# Mutating an antibody Fv against a Streptomyces peptidoglycan-binding protein

The target is a peptidoglycan-binding protein from an unclassified Streptomyces.

Target sequence, possibly a single domain: MLRQGDSGPAVVELQQRLAQLSLYRGRADGRYDGDVADAVRTFQSWTGVDSDPPGVYGAPTRRALESMTRQP

Starting Fv, with each chain numbered sequentially: VH: EVQLQQSGAELARPGASVKLSCKASGYTFTNSYMQWVKQRPGQGLEWIGAIYPLTGTARYIQNFKGKATLTADKSSSTAYMQLSSLASEDSAVYYCARDAPLNLASGLDYWGQGTSVTVSS VL: DIVMTQSPASLSMAIGEKVTIRCITSTDVRFILNWYQQKPGEPPKLLISEAYKLQPGVPSRFSSSGYGTDFVFTIENMLSEDVADYYCLQMFDLPMTFGGGTKLEIK

Predicted starting complex, target first:
Amino acid sequence: MLRQGDSGPAVVELQQRLAQLSLYRGRADGRYDGDVADAVRTFQSWTGVDSDPPGVYGAPTRRALESMTRQP
Amino acid sequence: EVQLQQSGAELARPGASVKLSCKASGYTFTNSYMQWVKQRPGQGLEWIGAIYPLTGTARYIQNFKGKATLTADKSSSTAYMQLSSLASEDSAVYYCARDAPLNLASGLDYWGQGTSVTVSS
Amino acid sequence: DIVMTQSPASLSMAIGEKVTIRCITSTDVRFILNWYQQKPGEPPKLLISEAYKLQPGVPSRFSSSGYGTDFVFTIENMLSEDVADYYCLQMFDLPMTFGGGTKLEIK
Repeated sequence: MLRQGDSGPAVVELQQRLAQLSLYRGRADGRYDGDVADAVRTFQSWTGVDSDPPGVYGAPTRRALESMTRQP
Repeated sequence: EVQLQQSGAELARPGASVKLSCKASGYTFTNSYMQWVKQRPGQGLEWIGAIYPLTGTARYIQNFKGKATLTADKSSSTAYMQLSSLASEDSAVYYCARDAPLNLASGLDYWGQGTSVTVSS
Repeated sequence: DIVMTQSPASLSMAIGEKVTIRCITSTDVRFILNWYQQKPGEPPKLLISEAYKLQPGVPSRFSSSGYGTDFVFTIENMLSEDVADYYCLQMFDLPMTFGGGTKLEIK
């Protein structure tokens, strides 16, 4: 589970996957900032994922995102 | 070339149902949401809902829950919208439109030509 | 629902003049705002995506700027072919919502 304030390689992968969908335009710098959280929220809204908190990247959101993107 | 070919005009009586079609070609149908938009004569644009053809998952604006039903046939690359319990306010042109391929929420880059639905007593 | 306040509702401009249309959103939509042109009897046409990205084949006299809640669409050097209705659209959150439109005419 990743959320605003987190950092590391898992956040880099998240940023790269969100960029594939044109939801994230920043650098894949491994920092889960407000732009990453907003992009995750938009993704959840469109895909109907409601079992994670808005803007929080848990397992349900990750499963949906990975099904729609390619491993970077 | 991307094309969205919509079915022909519909004339219906109040209380009836119609099923509109939108046949996609020139791209991978399952990679993009298909959107449906209503435009009453002389009026602006109103989003109805969207369907993700790969999964069949549909989302609707509240006003169209129970009014519109979105489906997709992957084998024919065709999206459908059924409108039920037709009333005069349902008289409009209905458009299908897609998201850009391999994108989400980045714009409706291709639109069908529209299907006119007229509900008359 | 995100409310889109588009202004003006109608606008008459002479050939060669600059057209300015504004779109104000009730909440932050980041860069996820689009601009469409619709001519009579035709479907809407996407001109600008993601607040500033000009679509292929769209003349450079069209542009847009903004982020968050305040967006501006501009046509430099109005031409007769620019007579149309114009709409902004946010796709940041569902339901996606359109602005009320701007009818652009020649003076």

All structures and binding changes here are computed predictions, not measurements.

## CDR-H3 and CDR-L1 at the target's S22–R25 loop

The first mutant is H:A105I (H: and L: mark the binder's heavy and light chains; target residues have no prefix). The original alanine, in CDR-H3, only grazes L23. The result is a probable impairment of binding. Isoleucine packs against S22 and L23, and H:L104 gains M68, but H:L104 loses W46 and L:F31 loses L23. The added bulk seems to disturb its neighbours, so the starting Fv remains the working design.

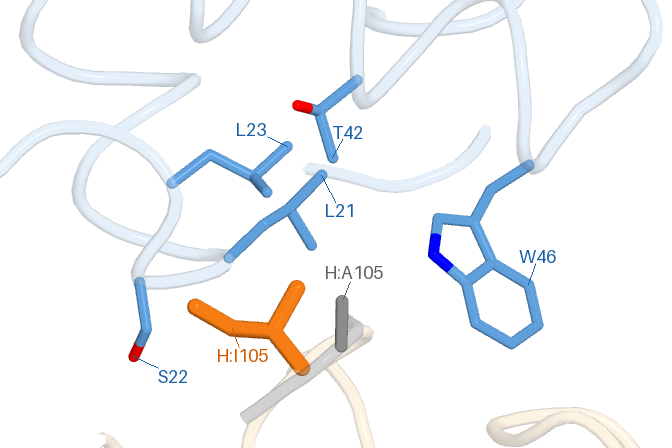
H:A105I with L21, S22, L23, T42 and W46, showing the old side chain in gray, the new one in orange and target residues in blue. In every panel, a dashed line is a polar contact in that particular model; the discussion ignores those that don't recur across predictions.

L:F31A removes a CDR-L1 ring that lies against L23 and R25. In the prediction, this seems to hurt binding. The mutant cannot be placed reliably on the target, so lost packing is only a plausible explanation.

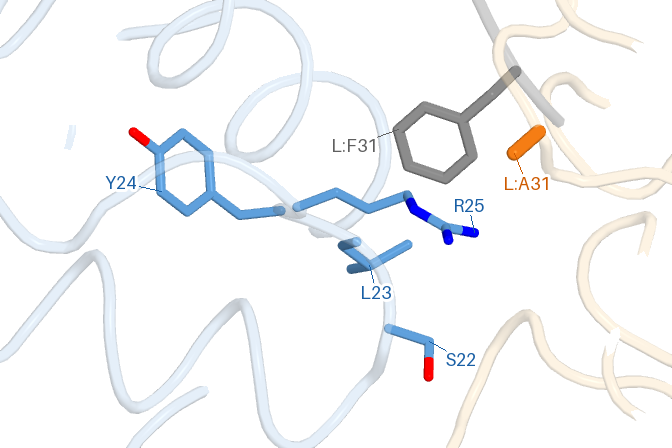
L:F31A beside target residues S22, L23, Y24 and R25.

Next door, L:R30G removes an arginine that hydrogen-bonds to the L23 backbone and rests against D38. Carrying it, the Fv is probably a weaker binder than the working design. No dependable pose emerges, but glycine cannot replace those side-chain contacts and may also loosen the loop.

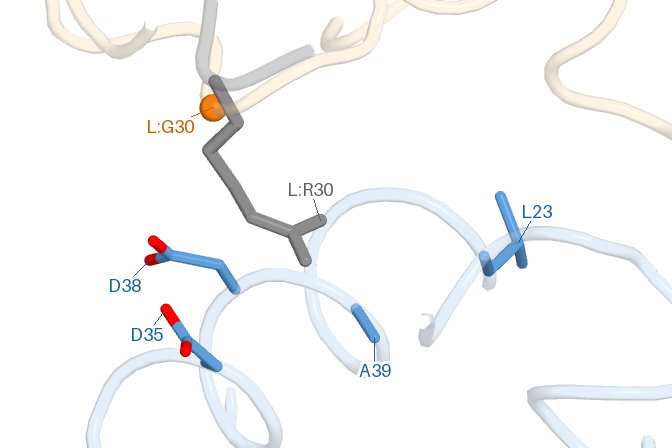
L:R30G with target residues L23, D35, D38 and A39.

## Around W46 and the neighbouring loop

The next mutant combines H:R59E and H:D99S. H:R59, in CDR-H2, hydrogen-bonds to the S45 backbone, while H:D99, in CDR-H3, just brushes W46. The model says the pair weakens the interface, and it offers no trustworthy structure. Glutamate cannot donate arginine's hydrogen bond, which may matter, but the two effects cannot be separated.

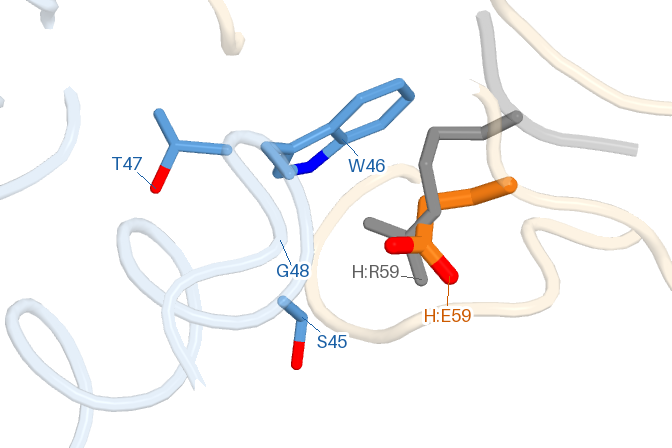
H:R59E near target residues S45, W46, T47 and G48.

L:F31L returns to the ring against L23 and R25, this time substituting leucine. The mutant is likely a far poorer binder than the working design. Its placement is uncertain, and no contacts explain why leucine costs more than alanine. Hydrophobic character alone is apparently not enough here.

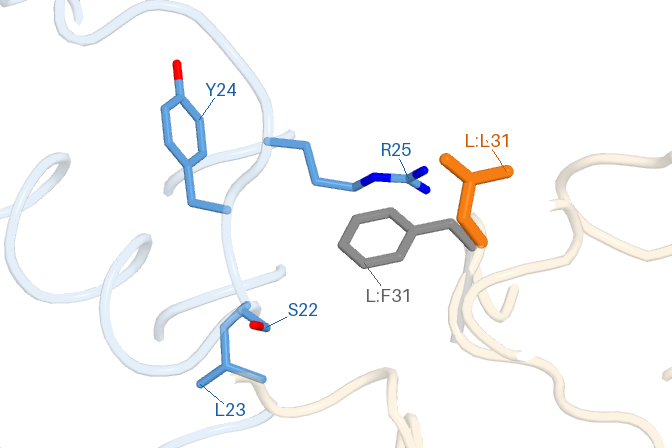
L:F31L laid onto the earlier design's pose, with S22, L23, Y24 and R25.

L:M96Y puts tyrosine in place of a CDR-L3 methionine that touches W46. Following this mutation, the target is expected to be bound far worse than by the working design. The new contacts are unresolved. A flexible methionine may mould itself around the tryptophan where a rigid, wider ring cannot.

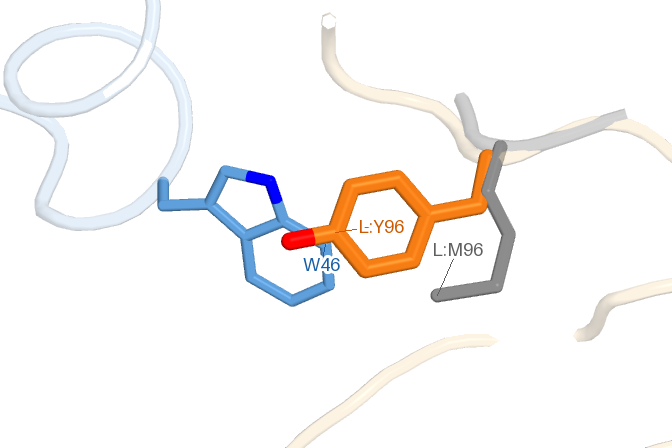
L:M96Y laid onto the earlier design's pose, beside W46.

H:Y33F and L:M91D together alter two more partners of W46. H:Y33, in CDR-H1, hydrogen-bonds to its backbone; L:M91, in CDR-L3, packs against it and hydrogen-bonds to it through the methionine's own backbone. The prediction is a large impairment, with no settled pose. Phenylalanine lacks the bonding hydroxyl, and aspartate brings charge to a nonpolar contact, so either or both could be responsible.

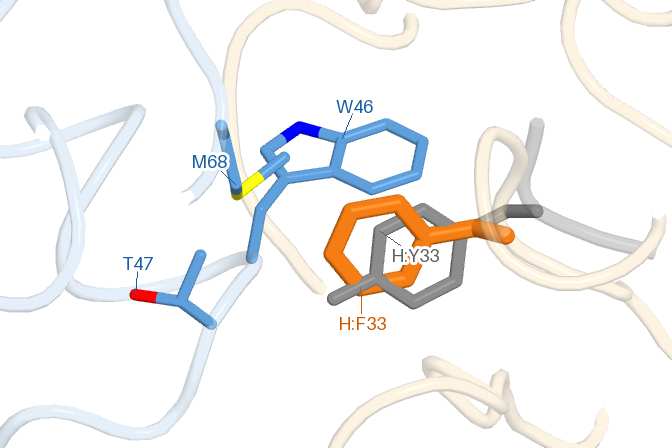
H:Y33F with target residues W46, T47 and M68.

## CDR-H3 and the hydrophobic patch

H:L104R replaces a leucine that nestles among L21, L23, F43 and W46 and shares a backbone-to-backbone hydrogen bond with L21. This seems to hurt predicted binding badly. Although the mutant has no reliable pose, burying a long, charged side chain in so nonpolar a patch is likely to be costly. The working design is still the starting Fv.

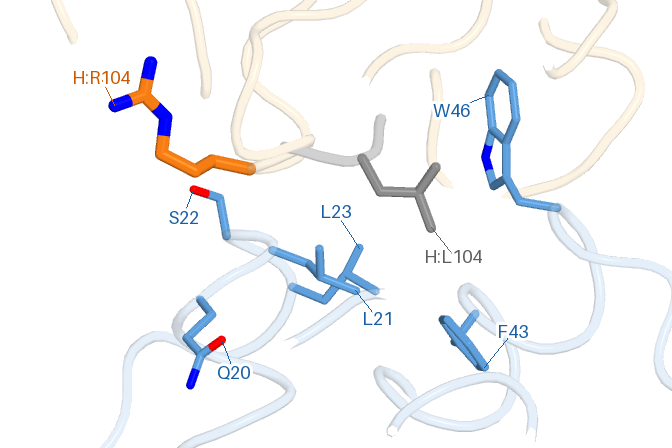
H:L104R laid onto the earlier design's pose, with Q20, L21, S22, L23, F43 and W46.

H:D99T changes only the aspartate that brushes W46. With threonine there, the Fv is probably a much stronger binder, and it becomes the working design. H:T99 makes no lasting target contact, so contacts do not explain the gain. Perhaps removing a charge near W46 helps, or the branched side chain steadies CDR-H3. Serine also removed that charge, but its companion H:R59E may have masked any benefit.

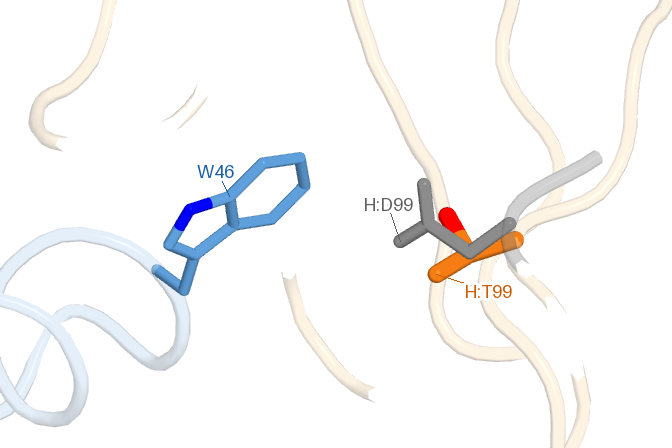
H:D99T and target residue W46.

On this background, H:L104I swaps the leucine among L21, L23, F43 and W46 for its isomer. The model says this strengthens the interface, and the mutation is kept. Isoleucine retains those contacts and the backbone bond to L21, and also reaches M68. Elsewhere, H:N103 now packs against L21, H:A105 forms a backbone-to-backbone bond with L21, and H:R59 bonds to the W46 backbone. Set beside the arginine result, this suggests that the patch needs a nonpolar side chain whose branching tunes the fit.

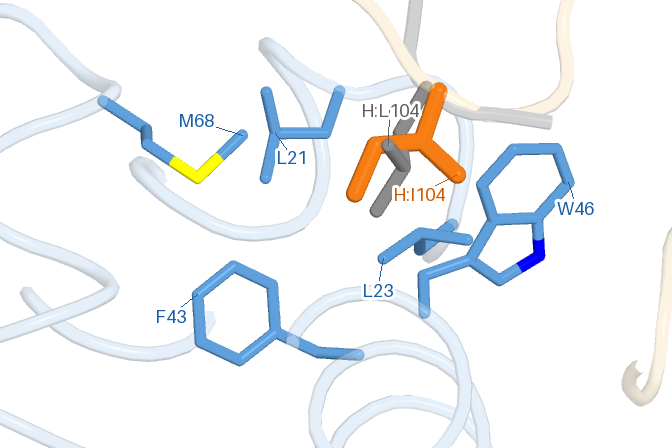
H:L104I among target residues L21, L23, F43, W46 and M68.

H:P101I replaces a CDR-H3 proline that has no persistent contact with the target. The mutant is likely a far poorer binder than the working design and is dropped. Isoleucine makes no steady contact either, yet H:Y52 loses M68, H:N103 loses L21, and H:R59 loses its bond to W46. Proline restricts the backbone, so it may hold the loop in a shape that other contacts depend on.

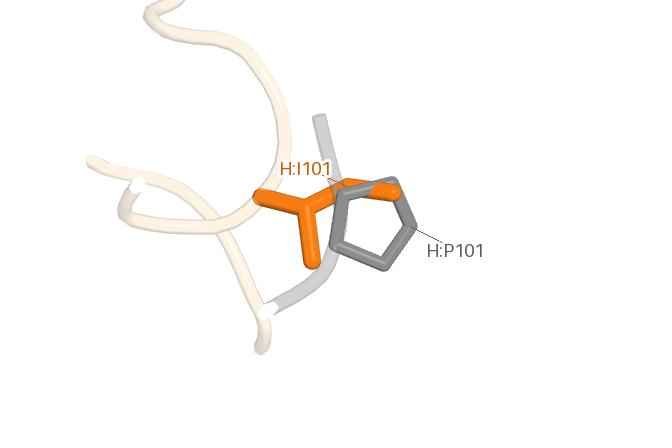
H:P101I, with no target residue near enough to be drawn.

## The light chain along the target's helix and loop

L:E50Y and L:D93H come together. In the working design, L:E50 of CDR-L2 hydrogen-bonds to S22 and has a backbone hydrogen bond with R25, while L:D93 of CDR-L3 hydrogen-bonds to S45. After these mutations, the target is predicted to be bound far worse, and neither is kept. No clear pose is found. Rings may fit poorly where the smaller acidic groups sat, but neither mutation can be singled out.

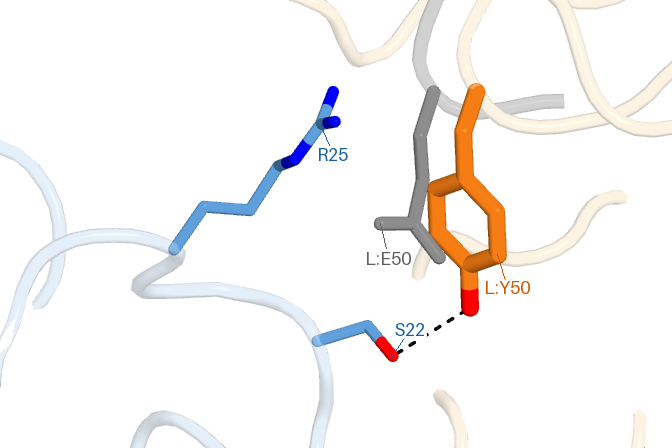
L:E50Y with target residues S22 and R25.

Another pair, L:D93L and L:L94V, changes the same aspartate and its neighbour, which touches W46 and hydrogen-bonds to S45 through its own backbone. The outcome is a probable improvement, and both join the working design. L:L93 lies against R41, while L:V94 keeps the backbone bond and packs against both S45 and W46. Framework residue H:W47 now meets W46, and L:E50 regains a salt bridge with R25 seen in the starting Fv. However, the contacts that H:R59, H:N103 and H:A105 gained with H:L104I disappear. Better nonpolar packing along the helix may outweigh those losses, though the credit belongs to the pair.

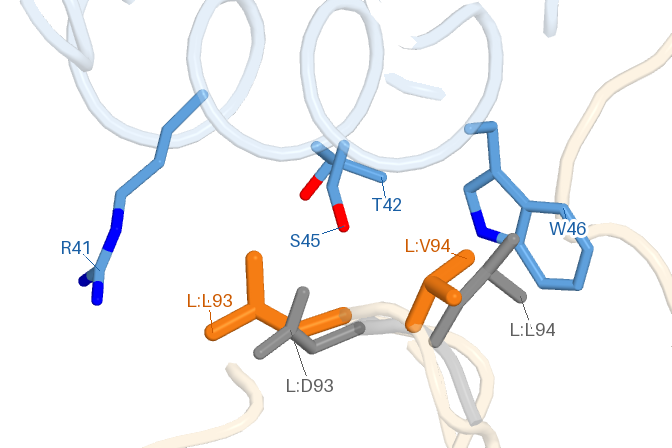
L:D93L and L:L94V with target residues R41, T42, S45 and W46.

H:L102R and L:F31Q span both chains. H:L102 only skims Q20, L21 and M68, whereas L:F31 now lies against S22, L23 and R25. The combination seems not to matter for predicted binding, so the working design stays. H:R102 skims Q20, L21 and S22, and L:Q31 has no stable contact. L:R30 trades a salt bridge with D35 for one with D38, loses its bond to L23 and approaches the like-charged R41; L:E50 loses its backbone bond to R25. These shifts do not readily explain the even result. The phenylalanine is apparently replaceable in this setting, perhaps because the arginine at H:102 compensates.

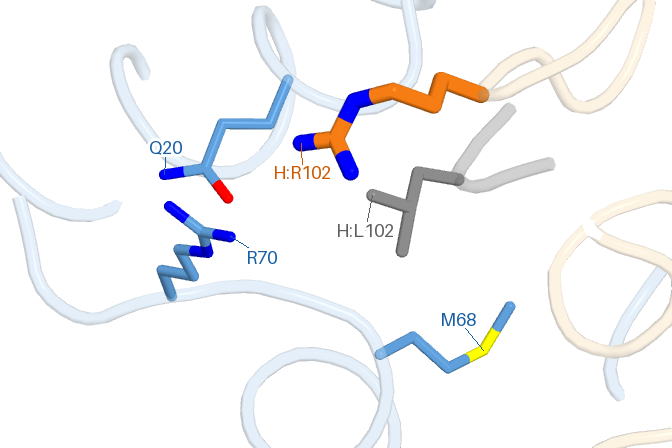
H:L102R with target residues Q20, M68 and R70.

L:F92L replaces a CDR-L3 phenylalanine whose ring rests on D38 and whose backbone hydrogen-bonds to T42. Carrying leucine, the Fv is probably a much weaker binder than the working design. The backbone bond survives, but the D38 packing goes, as does the salt bridge between L:R30 and D35. The ring may both cover the helix and help position that arginine.

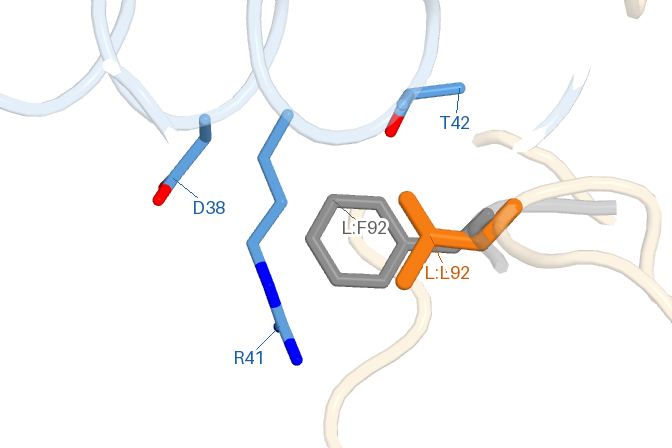
L:F92L beside target residues D38, R41 and T42.

## The whole interface

The best design carries H:D99T, H:L104I, L:D93L and L:L94V. Its interface is modelled with confidence, and it is predicted to bind far better than the starting Fv.

Final sequence: VH: EVQLQQSGAELARPGASVKLSCKASGYTFTNSYMQWVKQRPGQGLEWIGAIYPLTGTARYIQNFKGKATLTADKSSSTAYMQLSSLASEDSAVYYCARTAPLNIASGLDYWGQGTSVTVSS VL: DIVMTQSPASLSMAIGEKVTIRCITSTDVRFILNWYQQKPGEPPKLLISEAYKLQPGVPSRFSSSGYGTDFVFTIENMLSEDVADYYCLQMFLVPMTFGGGTKLEIK

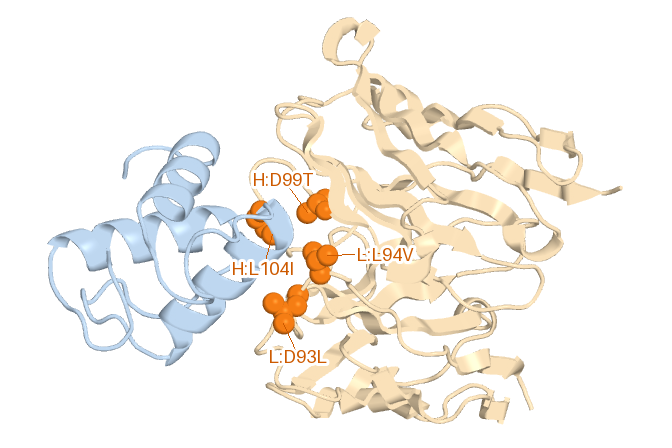
The final complex, with the target in pale blue, the binder in pale orange and side chains that differ from the start as orange spheres.

The predictions favor a binder that surrounds W46 with close, mostly nonpolar packing. H:Y33, H:Q35, H:W47, L:M91, L:V94 and L:M96 supply it, while a branched hydrophobic residue at H:104, preferably isoleucine, also covers L21, L23 and F43. Behind these contacts, CDR-H3 does best with threonine at H:99 and proline at H:101.

Along the helix, they favor an aromatic ring at L:92, leucine and valine together at L:93 and L:94, and keeping H:R59 as a hydrogen-bond donor to S45. Around the target's loop, the preferred design matches L:R30 to D35 and the L23 backbone, and L:E50 to R25. Phenylalanine is the best-supported choice at L:31, although glutamine is tolerated alongside H:L102R.

They argue against arginine at H:104, extra bulk at H:105 or L:96, glycine at L:30, and treating leucine as a stand-in for either phenylalanine. New acidic residues near S45 and W46 also look risky, though that evidence comes only from paired mutations.